Target, very short patch repair endonuclease from Enterobacterales: MADVHSSAIRSKNMKAIRNCDTAIEIKLAAILEDAGFQFRTQVKELPGKPDFVIDEYRKIIFTHGCFWHHHECYLFKVPMTRTEFWMNKLGKNVLRDIAINEKLRSDGWHVMVIWECAIKGRFRLPAQELSERIEEWICAGSGSVEIDTKGIHNKNV

Starting binder, the initial reference: DEPEEIFDELFEKFEKRADAQMDLYDAEEEANASSSGSSSLEFDEELEDELMKELEKFYDEFLDEAEEYYERNR

Modelled complex:
């Protein structure tokens, strides 16, 4: 059995895992723990209150609900009632997401967004693929990226 | 087809819950505007945040129900 991280790292990660609120956050925390990364969760002092921060690599990971962040995928439906309210609210969320990414990038952070559709649902990525893409990016990636049902993509363009 | 029909049905259920909650928000906002003047914008922002938290909860429940259906059927 290969030991991929120290006992001290496991101890700190268990505190961060206890702070996770959603099943998606718990799943991602387990991926980061198994890969041996030390991370923080619910980091309220950073723009956008990132779900995960891996300080050693200057990496931030957000998980985005596909409806709430207007991801153009099968999980997104335009509500039939109060449509103008919904589209205005979701549009403001998109603008806020863009501003947060720009601010974090200007502060020297590298940012990944993992879309809900990549993690759950019928078109989710295989668990091993998701884990490998996250680990590879944390160790050697840079810039702004996102993970959806088709894998990992650069957002710098 | 059938999975998309269930998703649509459950999403409609979410929409109905959300609409009912927004009706309560609208009524509370109107009552506040009628009786108060000075803090209506700050109250409206706080009230909207509470509404959005409830709507997020409703959406999560809808998606969990849809996911359970997919897990049972495929």
């Amino acid at each position: 059995m290969a030991d991929v991280h120290s006992s001290a790292i496991r101890s700190k990660n268990m505190k961060a895992i206890r702070n996770c609120d959603t099943a998606i956050e718990i799943k991602l925390a387990a991926i980061l723990e198994d890969a041996g990364f030390q991370f923080r969760t619910q980091v309220k002092e950073l723009p956008g209150k990132p779900d995960f921060v891996i300080d050693e690599y200057r990496k931030i990971i957000f998980t985005h609900g596909c409806f709430w962040h207007h991801h153009e995928c099968y999980l997104f439906k335009v509500p039939m009632t109060r449509t103008e309210f919904w589209m205005n609210k979701l549009g403001k969320n998109v603008l806020r997401d863009i501003a947060i990414n720009e601010k974090l990038r200007s502060d020297g952070w590298h940012v990944m967004v993992i879309w809900e559709c990549a993690i759950k649902g019928r078109f989710r990525l295989p668990a091993q693929e998701l884990s490998e893409r996250i680990e590879e990016w944390i160790c050697a990636g840079s810039g702004s990226v996102e993970i959806d049902t088709k894998g990992i993509h650069n957002k710098n363009v | 087809d059938e999975p998309e029909e269930i998703f649509d049905e459950l999403f409609e259920k979410f929409e109905k819950r959300a609409d009912a909650q927004m009706d309560l928000y609208d009524a509370e906002e109107e009552a506040n505007a009628s009786s108060s003047g000075s803090s209506s914008l700050e109250f409206d922002e706080e009230l909207e945040d509470e509404l959005m938290k409830e709507l997020e909860k409703f959406y999560d429940e809808f998606l969990d129900e849809a996911e359970e259906y997919y897990e049972r059927n495929r």

No binder here has been made or tested; all structures and binding effects are computed predictions.

## Mutant 1: Y70V

Binder Y70, on helix 2, only grazes target R122. Is binding to the target enhanced by Y70V?

Prediction: No, it is essentially unaltered. Valine rests against target R122, so the aromatic ring seems dispensable here. The starting binder remains the reference.

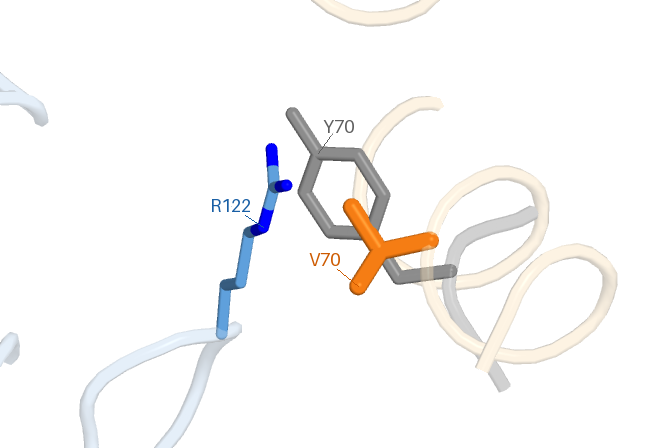
Y70V beside target R122, with the old side chain gray, the new one orange and target residues blue. Each close-up shows one of several predicted models, with close polar atoms joined by dashes; some don't hold up in repeat predictions, and the text doesn't count them.

## Mutant 2: D23E, L63D

Binder D23, on helix 1, forms a salt bridge with target R82, and binder L63, on helix 2, lies against target E116. In which direction, if any, do D23E and L63D move binding?

Prediction: Downward; binding deteriorates, and neither mutation is kept. The binder shifts, its E23 and D63 only skim target R82 and K120 respectively, and its E56 and Y59 lose target W68. The lost salt bridge or a new negative charge near target E116 could be responsible.

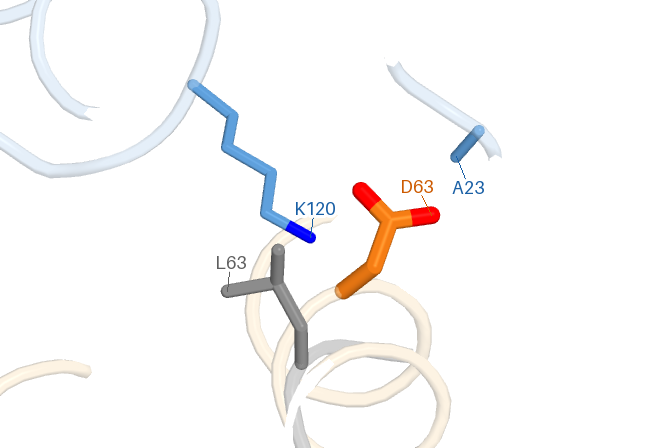
L63D with target A23 and K120, the old binder laid onto the new pose.

## Mutant 3: Y59H

Binder Y59, on helix 2, sits against the target's aromatic F67 and W68. Does Y59H weaken or strengthen binding?

Prediction: It strengthens binding, and this mutant becomes the reference. Histidine keeps both partners, while binder L63 loses its packing with target E116. The smaller ring may fit more comfortably, but the contacts do not explain the gain.

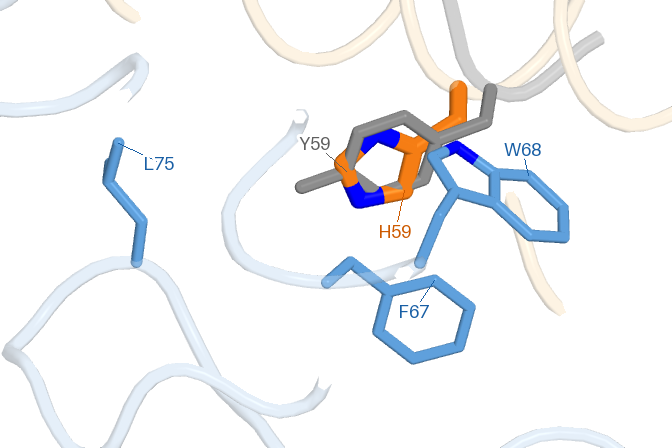
Y59H with target F67, W68 and L75.

## Mutant 4: D8W, D19N

On helix 1, binder D8 makes a salt bridge with target K77, and binder D19 now hydrogen-bonds to target T81. Does the mutant with D8W and D19N hold the target more tightly?

Prediction: Seemingly not; its grip loosens, and the reference stands. Binder N19 keeps the hydrogen bond, and binder W8 leans on target K77 without pairing with its charge. Removing two acids near a basic stretch of the target may outweigh the new contacts that binder E15 makes with target M80 and T81.

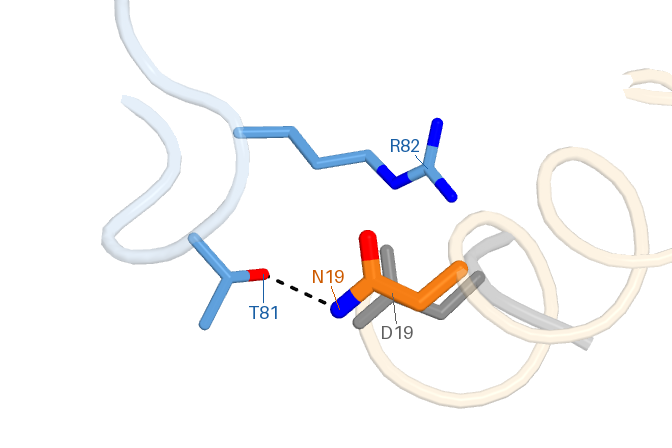
D19N with target T81 and R82.

## Mutant 5: M22Q

Binder M22, on helix 1, nestles among target R82, F85 and W86. Is the M22Q mutant going to bind worse?

Prediction: Yes, far worse, and it is discarded. It cannot be placed reliably on the target. Glutamine is close to methionine in size, so the likely problem is a polar amide in a largely aromatic site, where it would shed water with little in return.

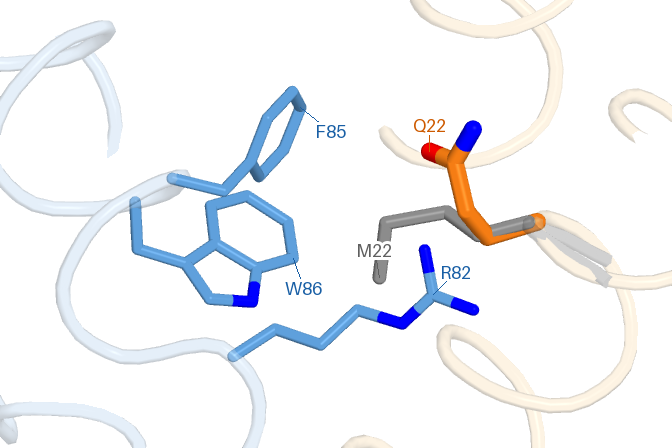
M22Q laid onto the reference pose, with target R82, F85 and W86.

## Mutant 6: F11K, A18Y, D19Y, L63D

On helix 1, binder F11 presses against target F67, K77 and P79, binder A18 grazes target W86, and binder D19 hydrogen-bonds to target T81. On helix 2, binder L63 brushes target L75, E116 and K120. What do F11K, A18Y, D19Y and L63D do to binding?

Prediction: They weaken it greatly, and none is kept. No dependable binding arrangement emerges. Trading hydrophobic side chains for charges may be costly, and two tyrosines may crowd the interface, but the effects cannot be separated.

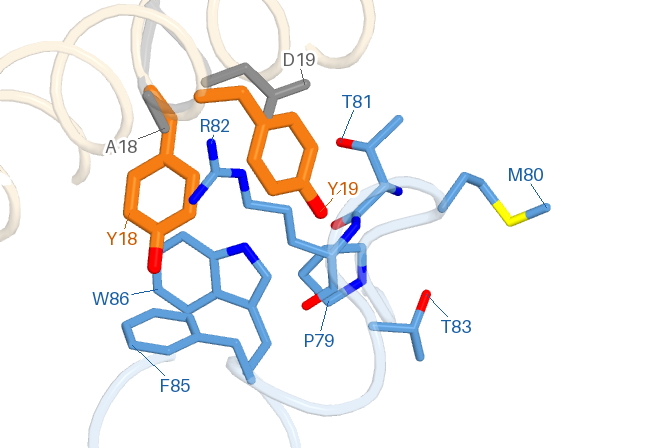
D19Y and A18Y laid onto the reference pose, with target residues including T81, R82 and W86.

## Mutant 7: P3H, E15L, M22F, E56F

On helix 1, binder P3 meets target R122, binder E15 contacts target P79 and hydrogen-bonds to the target's M80 backbone, and binder M22 meets target R82, F85 and W86. Binder E56, on helix 2, lies against target W68. Is binding enhanced by P3H, E15L, M22F and E56F?

Prediction: Yes, it is enhanced, and all four enter the reference. Each new side chain keeps its predecessor's packing partners. The bond to target M80 goes, while binder H59 gains a hydrogen bond to target W68. More hydrophobic surface against the target's rings plausibly helps, though no single mutation can be credited.

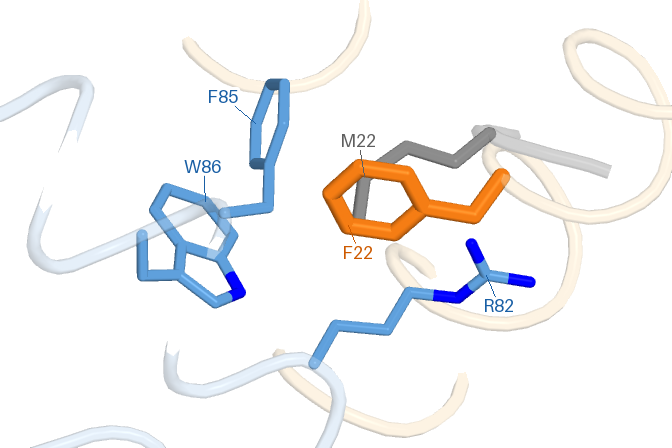
M22F with target R82, F85 and W86.

## Mutant 8: L63M, A66Y

On helix 2, binder L63 only brushes target L75, E116 and K120, and binder A66 has no lasting target contact. Which way, if at all, does binding move with L63M and A66Y?

Prediction: Upward; binding improves, and both mutations join the reference. Binder M63 settles against target L75, binder Y66 lightly touches target Y74, L75, G121 and R122, and binder Y70 gains contact with target R124. Flexible methionine may reach the target leucine more easily while tyrosine fills space nearby; their separate contributions are unknown.

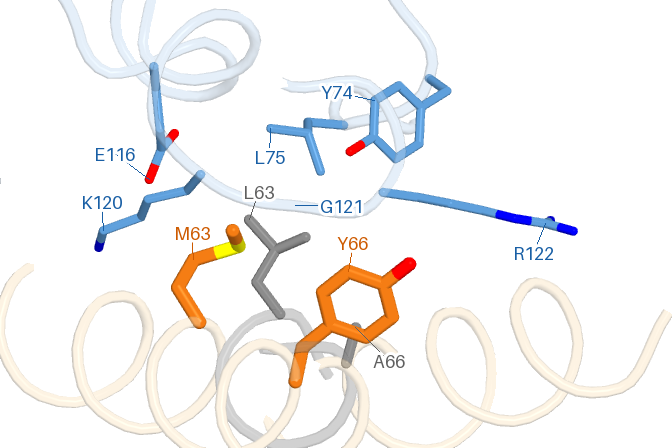
L63M and A66Y with target Y74, L75, E116, K120, G121 and R122.

## Mutant 9: F7D, F11Q

On helix 1, binder F7 covers target L75 and K77, and binder F11 covers target F67, K77 and P79. Do F7D and F11Q weaken or strengthen binding?

Prediction: They weaken it sharply, so the reference stands. Binder D7 contacts target Y74 and forms a salt bridge with target R122, binder Q11 retains only target K77, and binder M63 leaves target L75. The new charge pair apparently cannot replace the lost hydrophobic packing.

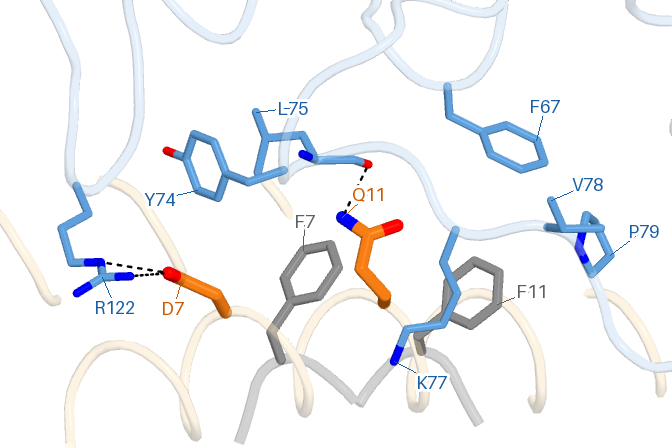
F11Q and F7D with target residues including F67, Y74, L75, K77, P79 and R122.

## Mutant 10: D19E, Y70V

Binder D19 hydrogen-bonds to target T81, and binder Y70 now rests on target R122 and R124. Does the mutant with D19E and Y70V hold on more tightly?

Prediction: Seemingly not; its grip stays similar, and neither mutation is kept. The longer binder E19 forms a salt bridge with target R82, while binder V70 meets target G121. These look like exchanges of comparable contacts.

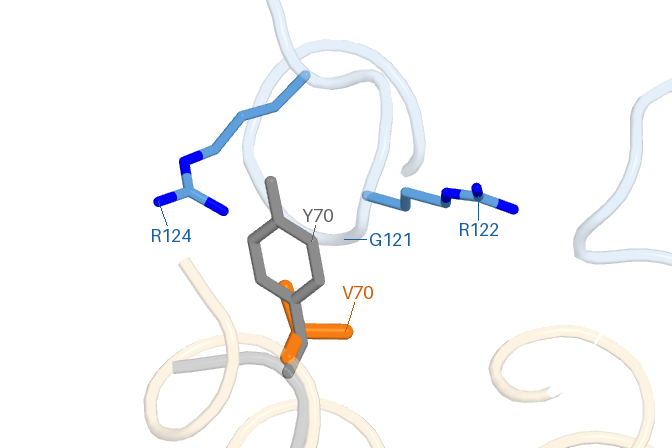
Y70V with target G121, R122 and R124.

## Mutant 11: D23K, R72A

Binder D23 pairs with target R82, whereas binder R72, on helix 2, has no stable target partner. Is the mutant with D23K and R72A going to bind worse?

Prediction: No, about equally, and the reference is unchanged. Binder K23 only skims target R82, binder A72 has no partner, and binder D19 loses its bond to target T81. The salt bridge seems expendable, perhaps because binder D26 can also pair with that arginine.

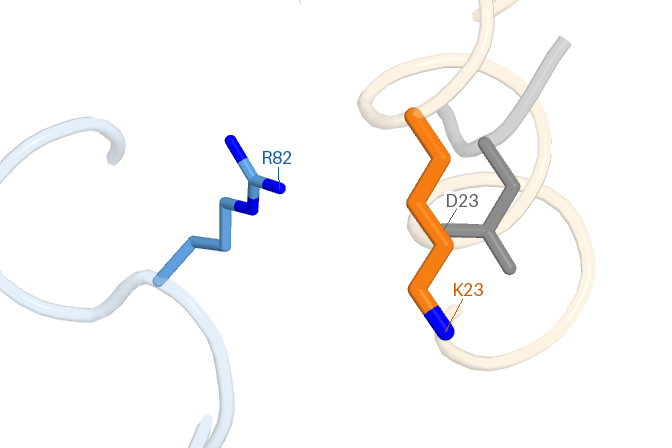
D23K with target R82.

## Mutant 12: L24V, E68D

Neither binder L24, on helix 1, nor binder E68, on helix 2, consistently touches the target. What do L24V and E68D do to binding?

Prediction: Nothing notable; binding holds steady, and neither is adopted. The new side chains also lack lasting target contacts, which probably explains the tolerance.

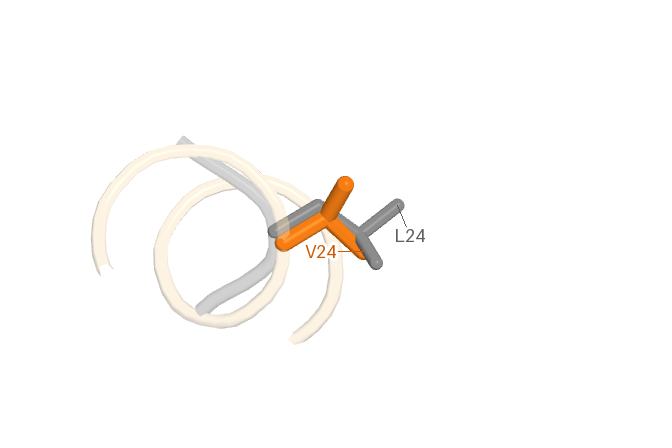
L24V, with no target residue near enough to draw.

## Mutant 13: Y66D

Binder Y66, on helix 2, makes only glancing contact with target Y74, L75, G121 and R122. Is binding enhanced by Y66D?

Prediction: No, it is greatly diminished, and tyrosine stays. Binder D66 forms a salt bridge with target R122, but the binder shifts. Its D1 and H3 lose that arginine, and its F14 loses target W86, which binder L15 and A18 now meet. The new acid may compete for the arginine and favor a poorer overall fit.

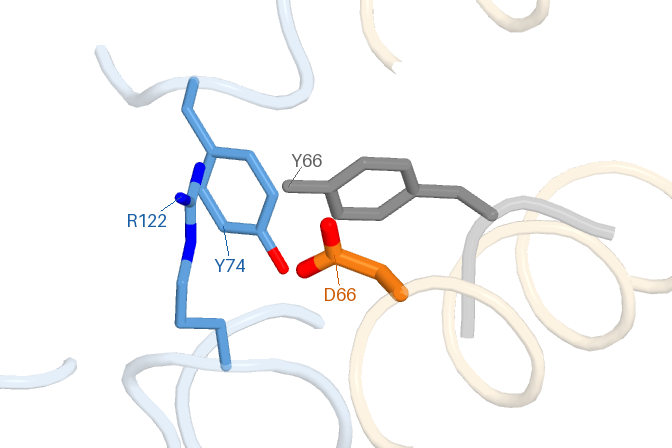
Y66D with target Y74 and R122, the old binder laid onto the new pose.

## Mutant 14: L47I, Y70V

On helix 2, binder L47 has no regular target contact, while binder Y70 lies against target R122 and R124. In which direction, if any, do L47I and Y70V move binding?

Prediction: In neither direction, so the reference stands. Binder I47 gains no partner, and binder V70 again meets target G121, apparently an adequate substitute for the arginine contacts.

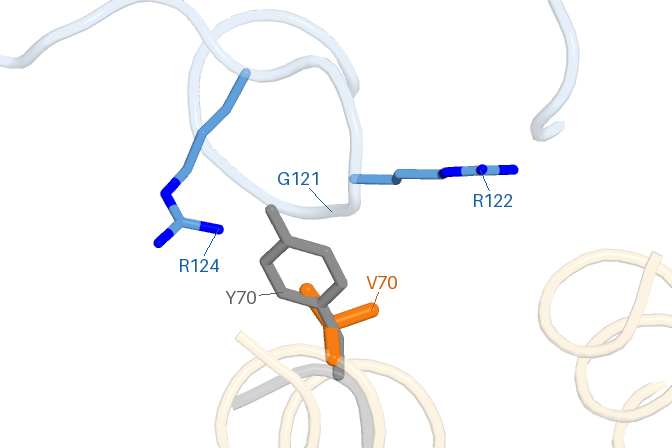
Y70V beside target G121, R122 and R124.

## Mutant 15: F14Y, L15H

On helix 1, binder F14 sits against target W86, and binder L15 against target P79. Do F14Y and L15H weaken or strengthen binding?

Prediction: They weaken it severely, and both are dropped. Binder Y14 has no lasting target contact, although binder H15 touches target P79 and W86. Both mutations add polar groups to a hydrophobic patch, so either the hydroxyl or the imidazole ring could be at fault.

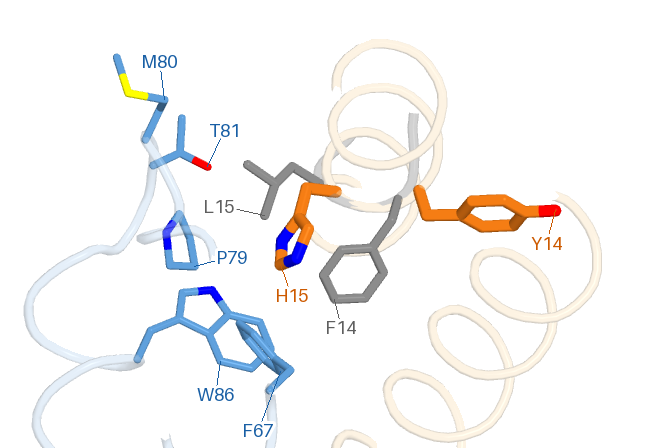
L15H and F14Y with target F67, P79, M80, T81 and W86.

## Mutant 16: Y70V

In the reference, binder Y70 still rests on target R122 and R124. Is the mutant carrying Y70V alone going to bind worse?

Prediction: No, about equally, and tyrosine is retained. Binder V70 meets target G121, and binder R74 comes against target R124, adding contact but bringing like charges together. This single mutation supports the inference that position 70 accepts either side chain.

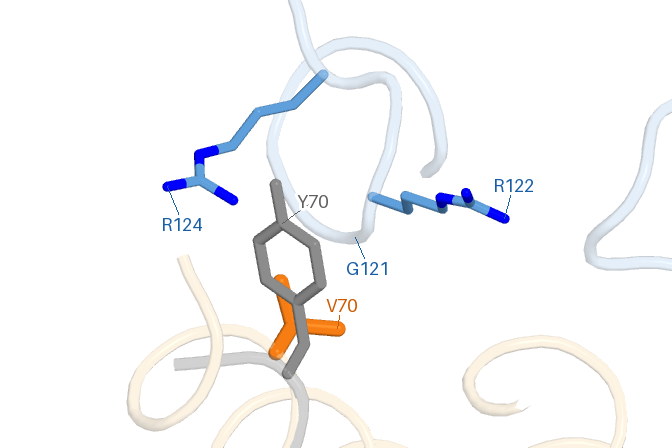
Y70V near target G121, R122 and R124.

## What does this target want from a binder?

The best design is mutant 8, which carries P3H, E15L, M22F, E56F, Y59H, L63M and A66Y. It is predicted to bind far better than the starting binder, and its interface is modelled with confidence.

Final sequence: DEHEEIFDELFEKFLKRADAQFDLYDAEEEANASSSGSSSLEFDEELEDELMKELFKFHDEFMDEYEEYYERNR

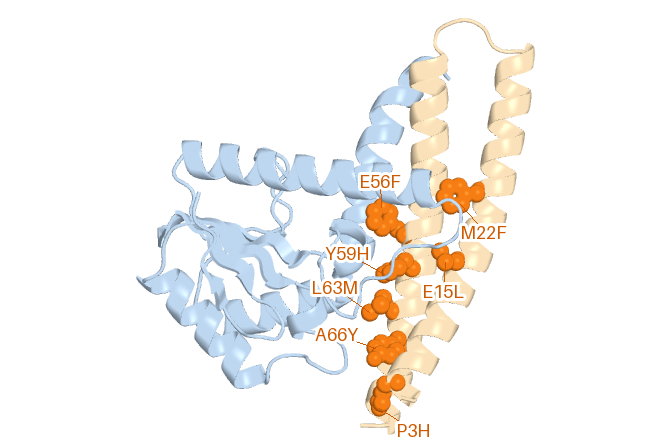
The final complex, with the target pale blue, the binder pale orange and side chains that differ from the start as orange spheres.

The predictions favor a hydrophobic face spanning both helices. On helix 1, this means aromatic binder F7 and F11 over target F67, L75, K77 and P79, with binder F14 against target W86 and binder L15 against target P79. Binder position 22 suits phenylalanine or methionine beside target F85 and W86. On helix 2, binder M52, L55 and F56 extend this face over target W68 and W86, and binder M63 reaches target L75, with binder Y66 nearby. Histidine is favored over tyrosine at binder position 59, the only gain traced to one mutation.

Around this face, the binder's acids pair with the target's bases: binder D1 with target R122, binder D8 with target K77, binder D23 and D26 with target R82, binder E48 with target K89, and binder E67 and E71 with target R124. Not every pair appears essential, since binder position 23 tolerates lysine.

The predictions disfavor glutamine at binder position 22 and aspartate at 66. With less certainty about each mutation's share, they also argue against more polar replacements for binder F7, F11 and F14, aspartate at 63, and removing the acids at 8 and 19 together. Overall, they favor preserving hydrophobic packing over adding a salt bridge at its expense.